The binder, a nanobody, covered a patch of a DUF309 domain-containing protein from Campylobacterota where two helical stretches lay beside a loop. The helices offered hydrophobic side chains bordered by lysines, while the loop presented acidic residues, a tyrosine and exposed backbone groups. None of these binders was made or assayed, so every structure and binding effect below is a prediction.

Target sequence: MLSMNEDLEGALKQYIILLDKGEYFDAHEVLEEAWHPLRLNKDPLANLTKGLINGAVAFEHLKRNKSNASEKARKVMTSYEKHKEIYSDEIRYAILFKAACIKIEELKSAYPEVWC

Starting nanobody sequence: QVQLQESGGGLVQAGGSLRLSCTTSGFDFSRSVLSWFRQAPGEEREFVGAIVVGLNITDYADSVEGRFTISRDNAKNTFYLQMNSLKTEDTAVYYCARGDFSGSGSSKTGEYAVWGQGTQVTVSS

Backbone model:
Amino acid sequence: MLSMNEDLEGALKQYIILLDKGEYFDAHEVLEEAWHPLRLNKDPLANLTKGLINGAVAFEHLKRNKSNASEKARKVMTSYEKHKEIYSDEIRYAILFKAACIKIEELKSAYPEVWC
Amino acid sequence: QVQLQESGGGLVQAGGSLRLSCTTSGFDFSRSVLSWFRQAPGEEREFVGAIVVGLNITDYADSVEGRFTISRDNAKNTFYLQMNSLKTEDTAVYYCARGDFSGSGSSKTGEYAVWGQGTQVTVSS
């Protein structure tokens, strides 16, 4: 086991790629795997990572478009909206976290009626 | 052996342009996150911008956004800082830097283990 940092860096890169492909379920899974050690070690980036996980889940709800999809998406999006405030330009992997948040914001703009 | 070497600095009038290069060796360039910093006399090193090389994702400090552009040439293991609309406050020694485990992209200098020697940029009024 080389380090937790290498797992998170790779997961963020894959998350961004998967969001671009519209593969939101897989995006949440790769970050969830990297999130578990952060949570267990009480890493200050655990909640920012959880916010991104929930951001991907929101768009999976919209993609599946089952009953209450918009309501479910709005509910989990509150986690992203709360925890994105942890971002600063001084954090570990700042450029990757910023890029991931930008992807979520771009996706949000494609569904403006959901977030009113 | 990991190495970074800046080049392209010089004297330029305000409003002018310069392009800096950072040639790298000893690591996988395409998997790297690389940054530019600068340091004016008597000041701390200041983040200028960064690139996720493999994804071509860039980020910039507010003070240079819109004026500076980072690009890369994978074949030459080199990334660049194109500086346009230069101001006298851009006068500094410019450094390229790499983090401990290939990627930081952070504005904190403590996240970076390997630095180039620096290249002087002087912007005259």
């Amino acid at each position: 086991m080389l380090s937790m940092n290498e797992d998170l860096e790779g997961a963020l890169k894959q998350y961004i790629i998967l969001l671009d492909k519209g593969e939101y379920f897989d995006a949440h899974e790769v970050l969830e795997e990297a999130w578990h050690p952060l949570r267990l070690n009480k890493d200050p980036l655990a909640n920012l990572t959880k916010g991104l996980i929930n951001g991907a889940v929101a768009f999976e709800h919209l993609k599946r478009n089952k009953s209450n999809a918009s309501e479910k998406a709005r509910k989990v999006m509150t986690s992203y909206e709360k925890h994105k405030e942890i971002y600063s330009d001084e954090i570990r992997y700042a450029i990757l976290f910023k890029a991931a948040c930008i992807k979520i914001e771009e996706l949000k703009s494609a569904y403006p009626e959901v977030w009113c | 052996q990991v190495q970074l070497q800046e080049s392209g600095g010089g004297l330029v009038q305000a409003g002018g342009s310069l392009r800096l290069s950072c040639t790298t060796s000893g690591f996988d360039f395409s998997r790297s996150v690389l940054s530019w910093f600068r340091q004016a006399p008597g000041e701390e090193r200041e983040f200028v911008g960064a690139i996720v090389v493999g994804l071509n994702i860039t980020d910039y400090a507010d003070s240079v956004e819109g004026r500076f552009t980072i690009s890369r040439d994978n074949a030459k293991n080199t990334f660049y800082l194109q500086m346009n609309s230069l101001k006298t406050e851009d006068t500094a020694v410019y450094y390229c830097a790499r983090g401990d485990f290939s990627g930081s992209g952070s504005s904190k200098t403590g996240e970076y283990a390997v630095w180039g020697q620096g290249t002087q940029v002087t912007v005259s009024s």

Residues are numbered sequentially along each chain, not by an antibody scheme. At the start, the binder's CDR2 laid Val52, Leu55, Ile57 and Asp59 against the helices, its CDR3 ran along the target loop from Asp89 to Tyr93, and Arg31 in CDR1 reached target Lys13. Each mutant was built from, and compared with, the best design so far, called the reference.

## Mutant 1: S104G

S104G was predicted to bind more tightly than the starting design and became the reference. In CDR3, Ser104 had made backbone hydrogen bonds with target Tyr93 and Ala94, whereas glycine only grazed those residues and Ile95. The contacts did not explain the gain, though glycine's backbone freedom may have eased strain in the loop.

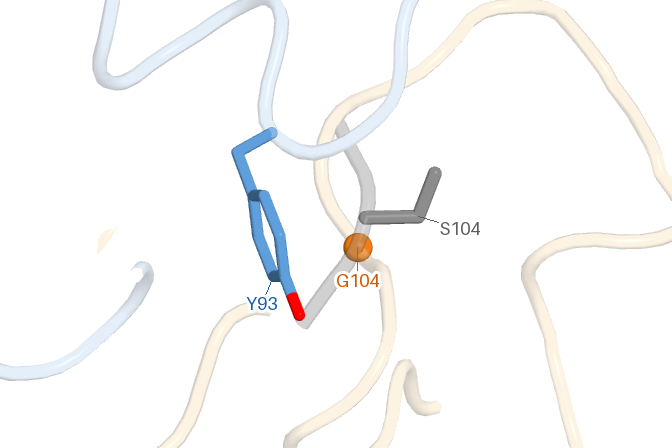
S104G beside target Tyr93, with the old side chain in gray, the new residue in orange and the target in blue. Each close-up shows one of several predicted models, with close polar atoms joined by dashes; the text goes by what most predictions agree on, which may be fewer bonds.

## Mutant 2: G105E+S106Y

Together, G105E+S106Y were predicted to destabilize the complex severely. In the reference CDR3, Gly105 lay lightly against target Ala94 and Ile95, and Ser106 hydrogen-bonded to the backbone of Glu90. The mutant could not be placed reliably. Crowding by the larger side chains was a plausible cause, but neither swap could be singled out.

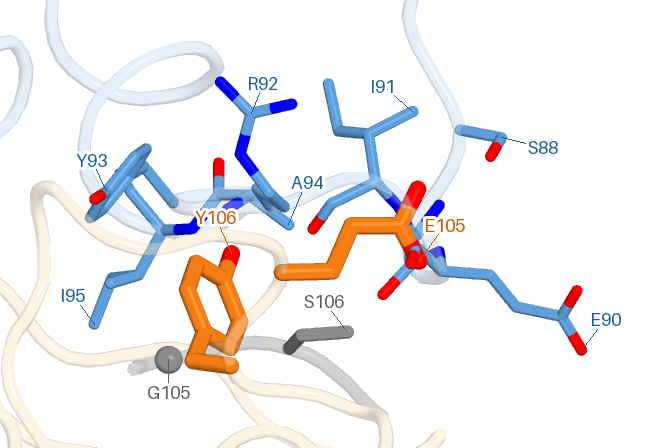
G105E+S106Y laid onto the reference pose, beside target residues Ser88 through Ile95.

## Mutant 3: V52I+G104P

Far weaker binding was predicted for V52I+G104P. Val52 in CDR2 had rested on target Ile95 and Leu96, with the binder's Gly104 skimming Tyr93 to Ile95. No dependable binding arrangement emerged for the mutant. Proline may have restricted a backbone that needed freedom, or isoleucine may have overfilled the space.

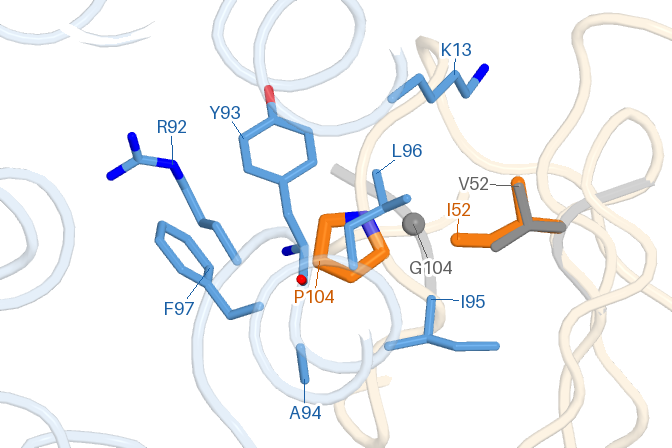
V52I+G104P overlaid on the reference pose, with target Lys13 and Arg92 through Phe97.

## Mutant 4: R31D+G54S

R31D+G54S was predicted to stabilize the complex, and both swaps were carried forward. In CDR1, Asp31 kept the backbone hydrogen bond to target Lys13 and added a salt bridge with it. Ser54 in CDR2 brushed the same lysine, where glycine had made no lasting contact. Replacing a positive charge with a negative one beside Lys13 was a likely benefit, although the swaps were not separated.

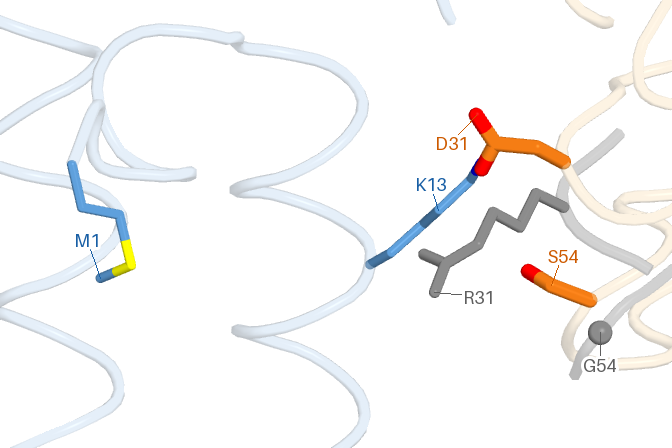
R31D+G54S with target Met1 and Lys13.

## Mutant 5: F101Y+S107N

With F101Y+S107N, predicted binding was essentially unchanged, and the reference stayed. In CDR3, Tyr101 retained phenylalanine's backbone hydrogen bond to target Tyr93 and added contact with Asn5 and Glu6. The binder's Asn107 touched target Asp89 and Glu90 and kept the backbone pairing with Asp89, but lost serine's other hydrogen bonds. Binder Asp59 also came near the like-charged Asp89. Gains and losses may have cancelled.

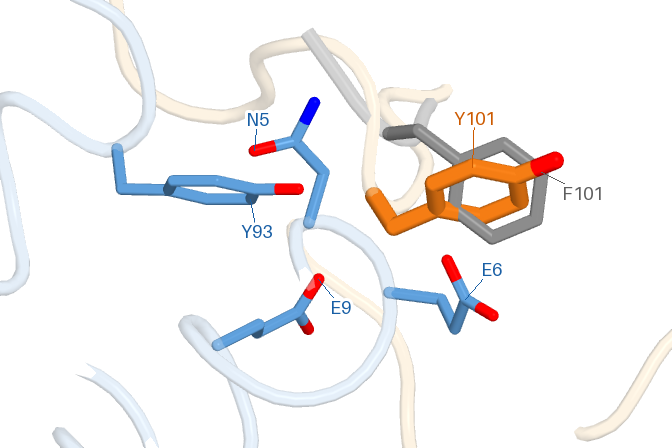
F101Y with target Asn5, Glu6, Glu9 and Tyr93.

## Mutant 6: F101S+K108R

The F101S+K108R mutant was predicted to bind more tightly and took over as the reference. Both CDR3 positions kept their roles: the backbone of residue 101 bonded to target Tyr93, and residue 108 leaned on target Glu90. Between them, the backbones of Ser102 and Gly103 gained hydrogen bonds to Tyr93, and Gly105 paired with the backbone of target Ile95. One or both swaps apparently helped the loop settle.

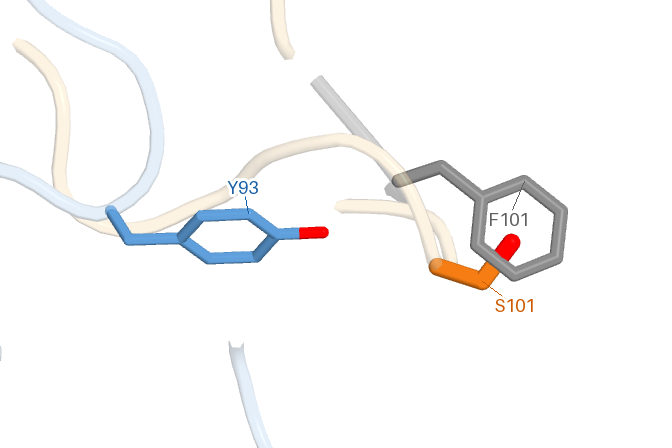
F101S next to target Tyr93.

## Mutant 7: S107L

S107L was predicted to bind far more weakly. Ser107 in CDR3 had gripped target Asp89 through both backbone and side chain, while leucine held no stable contact. Binder Arg108 picked up contact with Asp89, but Gly105 and Ser106 lost hydrogen bonds to the target backbone. The small hydroxyl side chain thus appeared to anchor its neighbors as well.

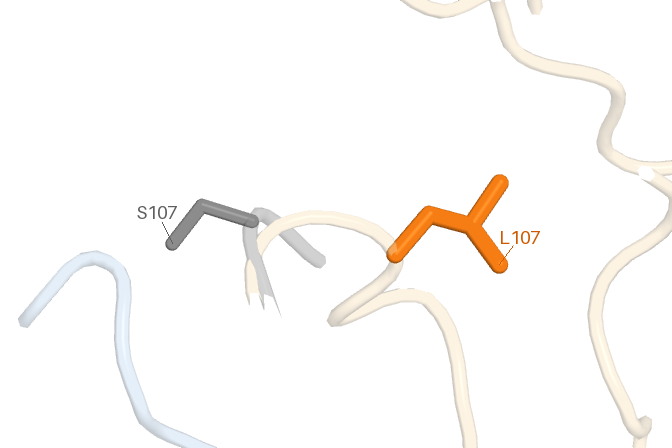
S107L with the reference binder laid onto the new pose and no target residue near enough to draw.

## Mutant 8: D59V

The single swap D59V was predicted to destabilize the complex greatly. Valine at this CDR2 position still touched target Ile95 and Lys98 but could not form aspartate's salt bridge with Lys98. Binder Val33, Phe47 and Ala50 closed on Ile95, while Val52 left it, and Asp31 and Leu55 lost contacts with target Lys13. The new hydrophobic contacts seemed a poor substitute for the charge pair.

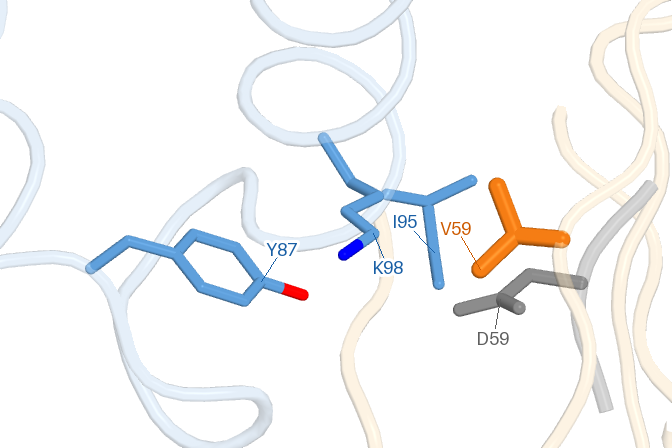
D59V among target Tyr87, Ile95 and Lys98.

## Mutant 9: S102W

Weaker binding was predicted for S102W. The backbone of Ser102 in CDR3 had hydrogen-bonded to target Arg92 and Tyr93, but tryptophan made only glancing contact with these and Asn5. Neighboring Gly103 also lost its bond to Tyr93. The bulky ring probably displaced the loop without finding a pocket of its own.

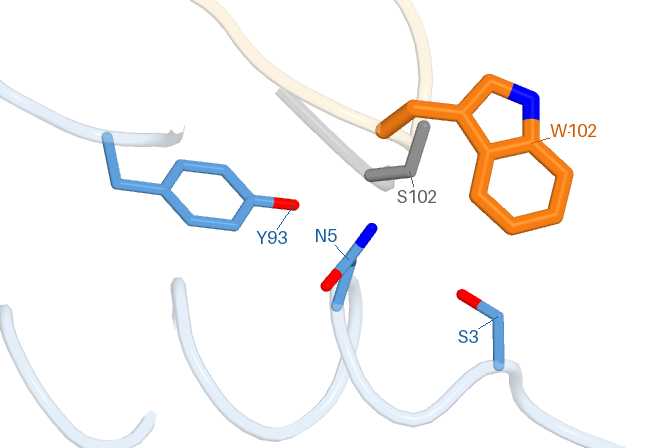
S102W with target Ser3, Asn5 and Tyr93.

## Mutant 10: I57V+G105S

I57V+G105S was predicted to bind much more weakly, and the nanobody shifted on the target. In CDR2, residue 57 kept target Ala99 but exchanged Ile16 and Ile95 for Ile102 and Lys103. In CDR3, residue 105 traded its backbone pairing with Ile95 for a hydrogen bond to target Asp89. Binder Arg108 gained a salt bridge with target Glu90, yet the binder's Asp31, Asp59 and Ser101 all lost contacts. Chemically modest swaps had rearranged the interface.

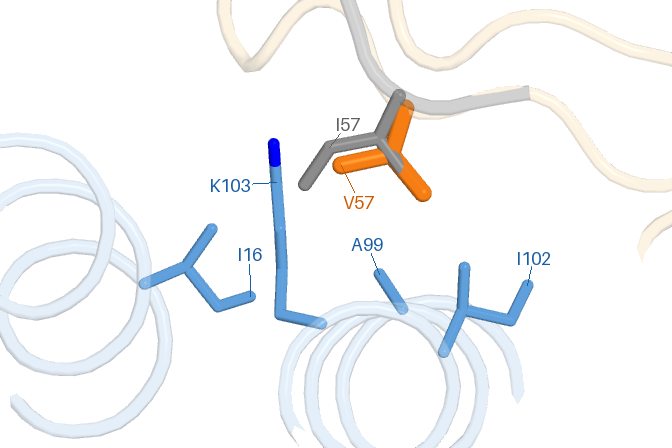
I57V with target Ile16, Ala99, Ile102 and Lys103, the reference binder laid onto the new pose.

## Mutant 11: G105F

On its own, G105F was predicted to destabilize the complex sharply. Gly105 in CDR3 had paired with the backbone of target Ile95, and with phenylalanine there the binding geometry became uncertain. Such a close approach between backbones probably left no room for an aromatic ring.

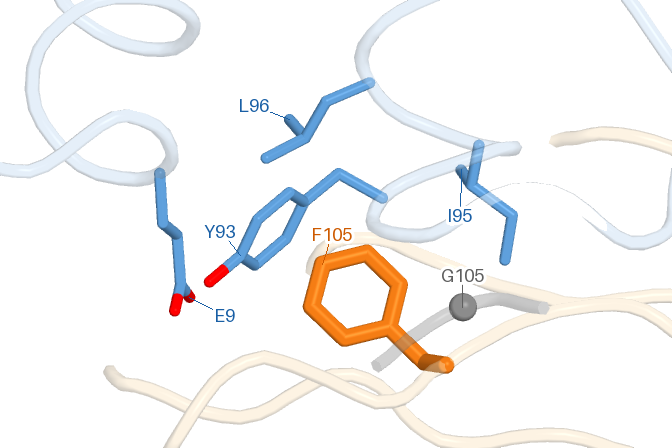
G105F with target Glu9, Tyr93, Ile95 and Leu96.

## Mutant 12: D31R+G104S

D31R+G104S, which restored two starting residues, was predicted to bind more weakly. Binder Arg31 kept the backbone hydrogen bond to target Lys13 but gave up the salt bridge. In CDR3, Ser104 paired with the backbone of target Tyr93, which glycine had only grazed, while Ser102 and Gly103 lost their bonds to it. Binder Leu55 also left target Ile16. The result agreed with mutants 1 and 4.

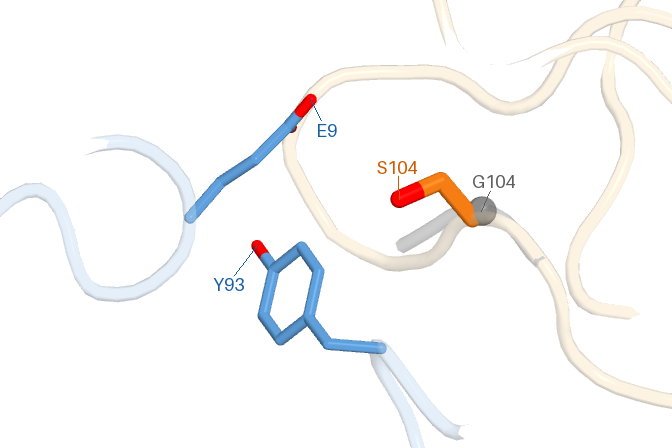
G104S near target Glu9 and Tyr93.

## Mutant 13: S106P+S107M

Much weaker binding was predicted when S106P+S107M replaced adjacent CDR3 serines. Ser106 had hydrogen-bonded to the backbone of target Asp89, Glu90 and Ile91, whereas proline merely brushed Ala94 and Ile95. Binder Met107 lay against Asp89 without serine's hydrogen bonds, and Ser102, Gly103 and Gly105 lost backbone bonds too. Removing both hydroxyls while stiffening the chain likely loosened the whole loop's hold.

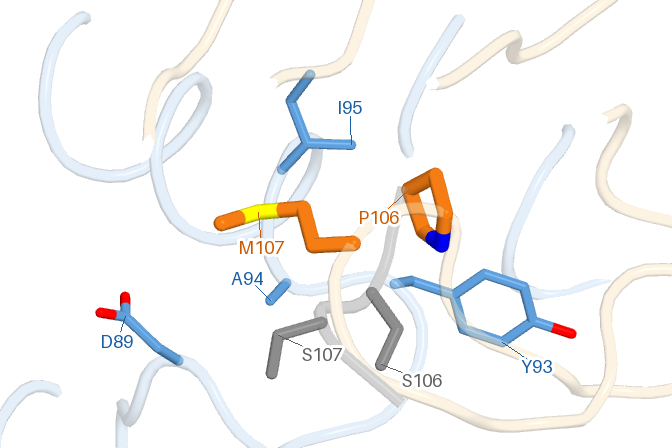
S106P+S107M with target Asp89, Tyr93, Ala94 and Ile95, the reference binder laid onto the new pose.

## Mutant 14: D59R

The charge reversal D59R was predicted to destabilize the complex. Arginine stayed against target Ile95 and Lys98 but formed its salt bridge with Asp89 instead of Lys98. In CDR3, Ser102, Gly103 and Gly105 lost backbone hydrogen bonds. The replacement charge pair may explain why the predicted penalty was milder than with valine.

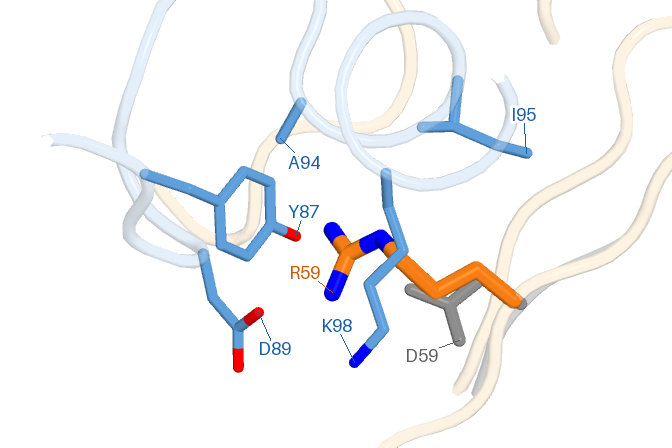
D59R with target Tyr87, Asp89, Ala94, Ile95 and Lys98.

## Mutant 15: A50I

A50I was predicted to bind more weakly. Ala50 in CDR2 had scarcely reached target Ile95, and isoleucine pressed against it. In CDR3, Gly105 gained a backbone bond with target Ala94 and Ser106 gained contact with target Glu90. However, binder Ser102 and Gly103 lost their bonds to target Tyr93, and Ser106 its bond to target Asp89. Filling one gap seemed to disturb the fit next door.

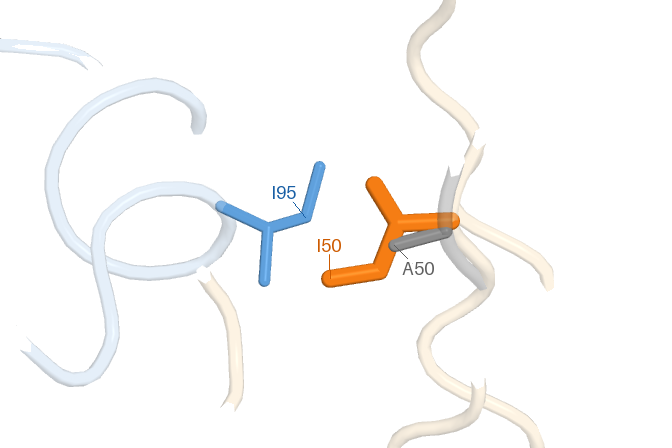
A50I beside target Ile95.

## Mutant 16: D59F+G105R

For D59F+G105R, the prediction was a strongly destabilized complex. The swaps replaced the binder residues that formed the salt bridge with target Lys98 and the backbone pairing with target Ile95. The model was too uncertain to assign new contacts, but the outcome was consistent with the single swaps at both positions.

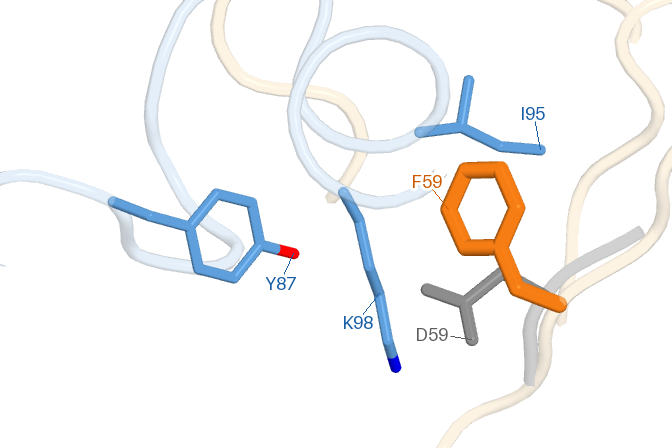
D59F laid onto the reference pose, with target Tyr87, Ile95 and Lys98.

## Mutant 17: D31E

D31E was predicted to bind about as tightly as the reference, so aspartate was retained. Glutamate in CDR1 preserved both the backbone hydrogen bond and the salt bridge with target Lys13, although binder Gly103 lost its bond to target Tyr93. Charge appeared to matter more here than side-chain length.

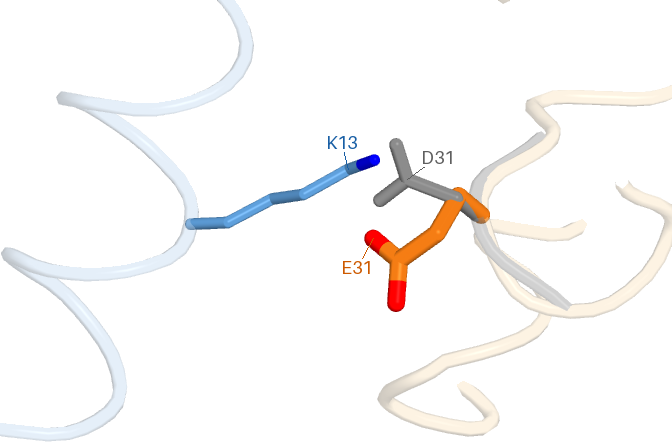
D31E next to target Lys13.

## Mutant 18: L55Q+I57W

The CDR2 pair L55Q+I57W was predicted to bind far more weakly. Gln55 kept leucine's contacts with target Ile16 and Ile17, left Lys13 and hydrogen-bonded to Asp20. Binder Trp57 stayed on target Ile95 and Ala99 but exchanged Ile16 for Lys98. The binder's Val33 and Phe47 moved onto Ile95 as Val52 and Asp59 left it. Added polarity, added bulk or both may have spoiled the fit on the helices.

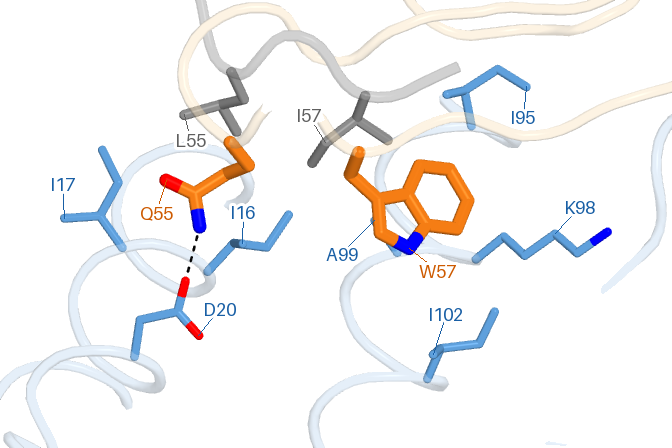
L55Q+I57W with target Ile16, Ile17, Asp20, Ile95, Lys98, Ala99 and Ile102.

## The design and the target's preferences

The best design overall was mutant 6, which carried R31D+G54S+F101S+S104G+K108R and was predicted to bind far more tightly than the start, with a confidently modelled interface.

Final nanobody sequence: QVQLQESGGGLVQAGGSLRLSCTTSGFDFSDSVLSWFRQAPGEEREFVGAIVVSLNITDYADSVEGRFTISRDNAKNTFYLQMNSLKTEDTAVYYCARGDSSGGGSSRTGEYAVWGQGTQVTVSS

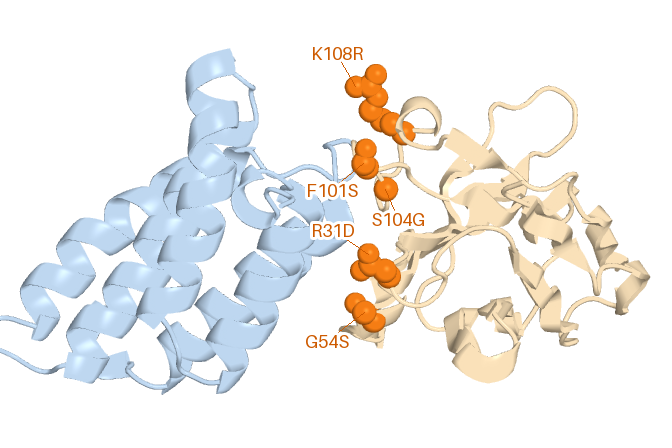
The whole final complex, with the target in pale blue, the binder in pale orange and the side chains that differ from the start as orange spheres.

On the helices, the predictions favored medium-sized aliphatic side chains, with binder Val52, Leu55 and Ile57 covering target Ile16, Ile17, Ile95, Leu96 and Ala99, and a small alanine at binder position 50. They also favored an acidic partner for each bordering lysine: aspartate or glutamate at position 31 for target Lys13, and aspartate at position 59 for target Lys98.

Along the target loop, they favored small CDR3 residues that let the backbone approach Tyr93 and Ile95, notably Ser102, Gly104 and Gly105, followed by Ser106 and Ser107 to hydrogen-bond with the target from Asp89 to Ile91. Binder positions 101 and 108 appeared more tolerant. The changes to avoid, by these predictions, were bulk at positions 50, 102 and 105, a hydrophobic side chain at 107, and loss of either acidic partner.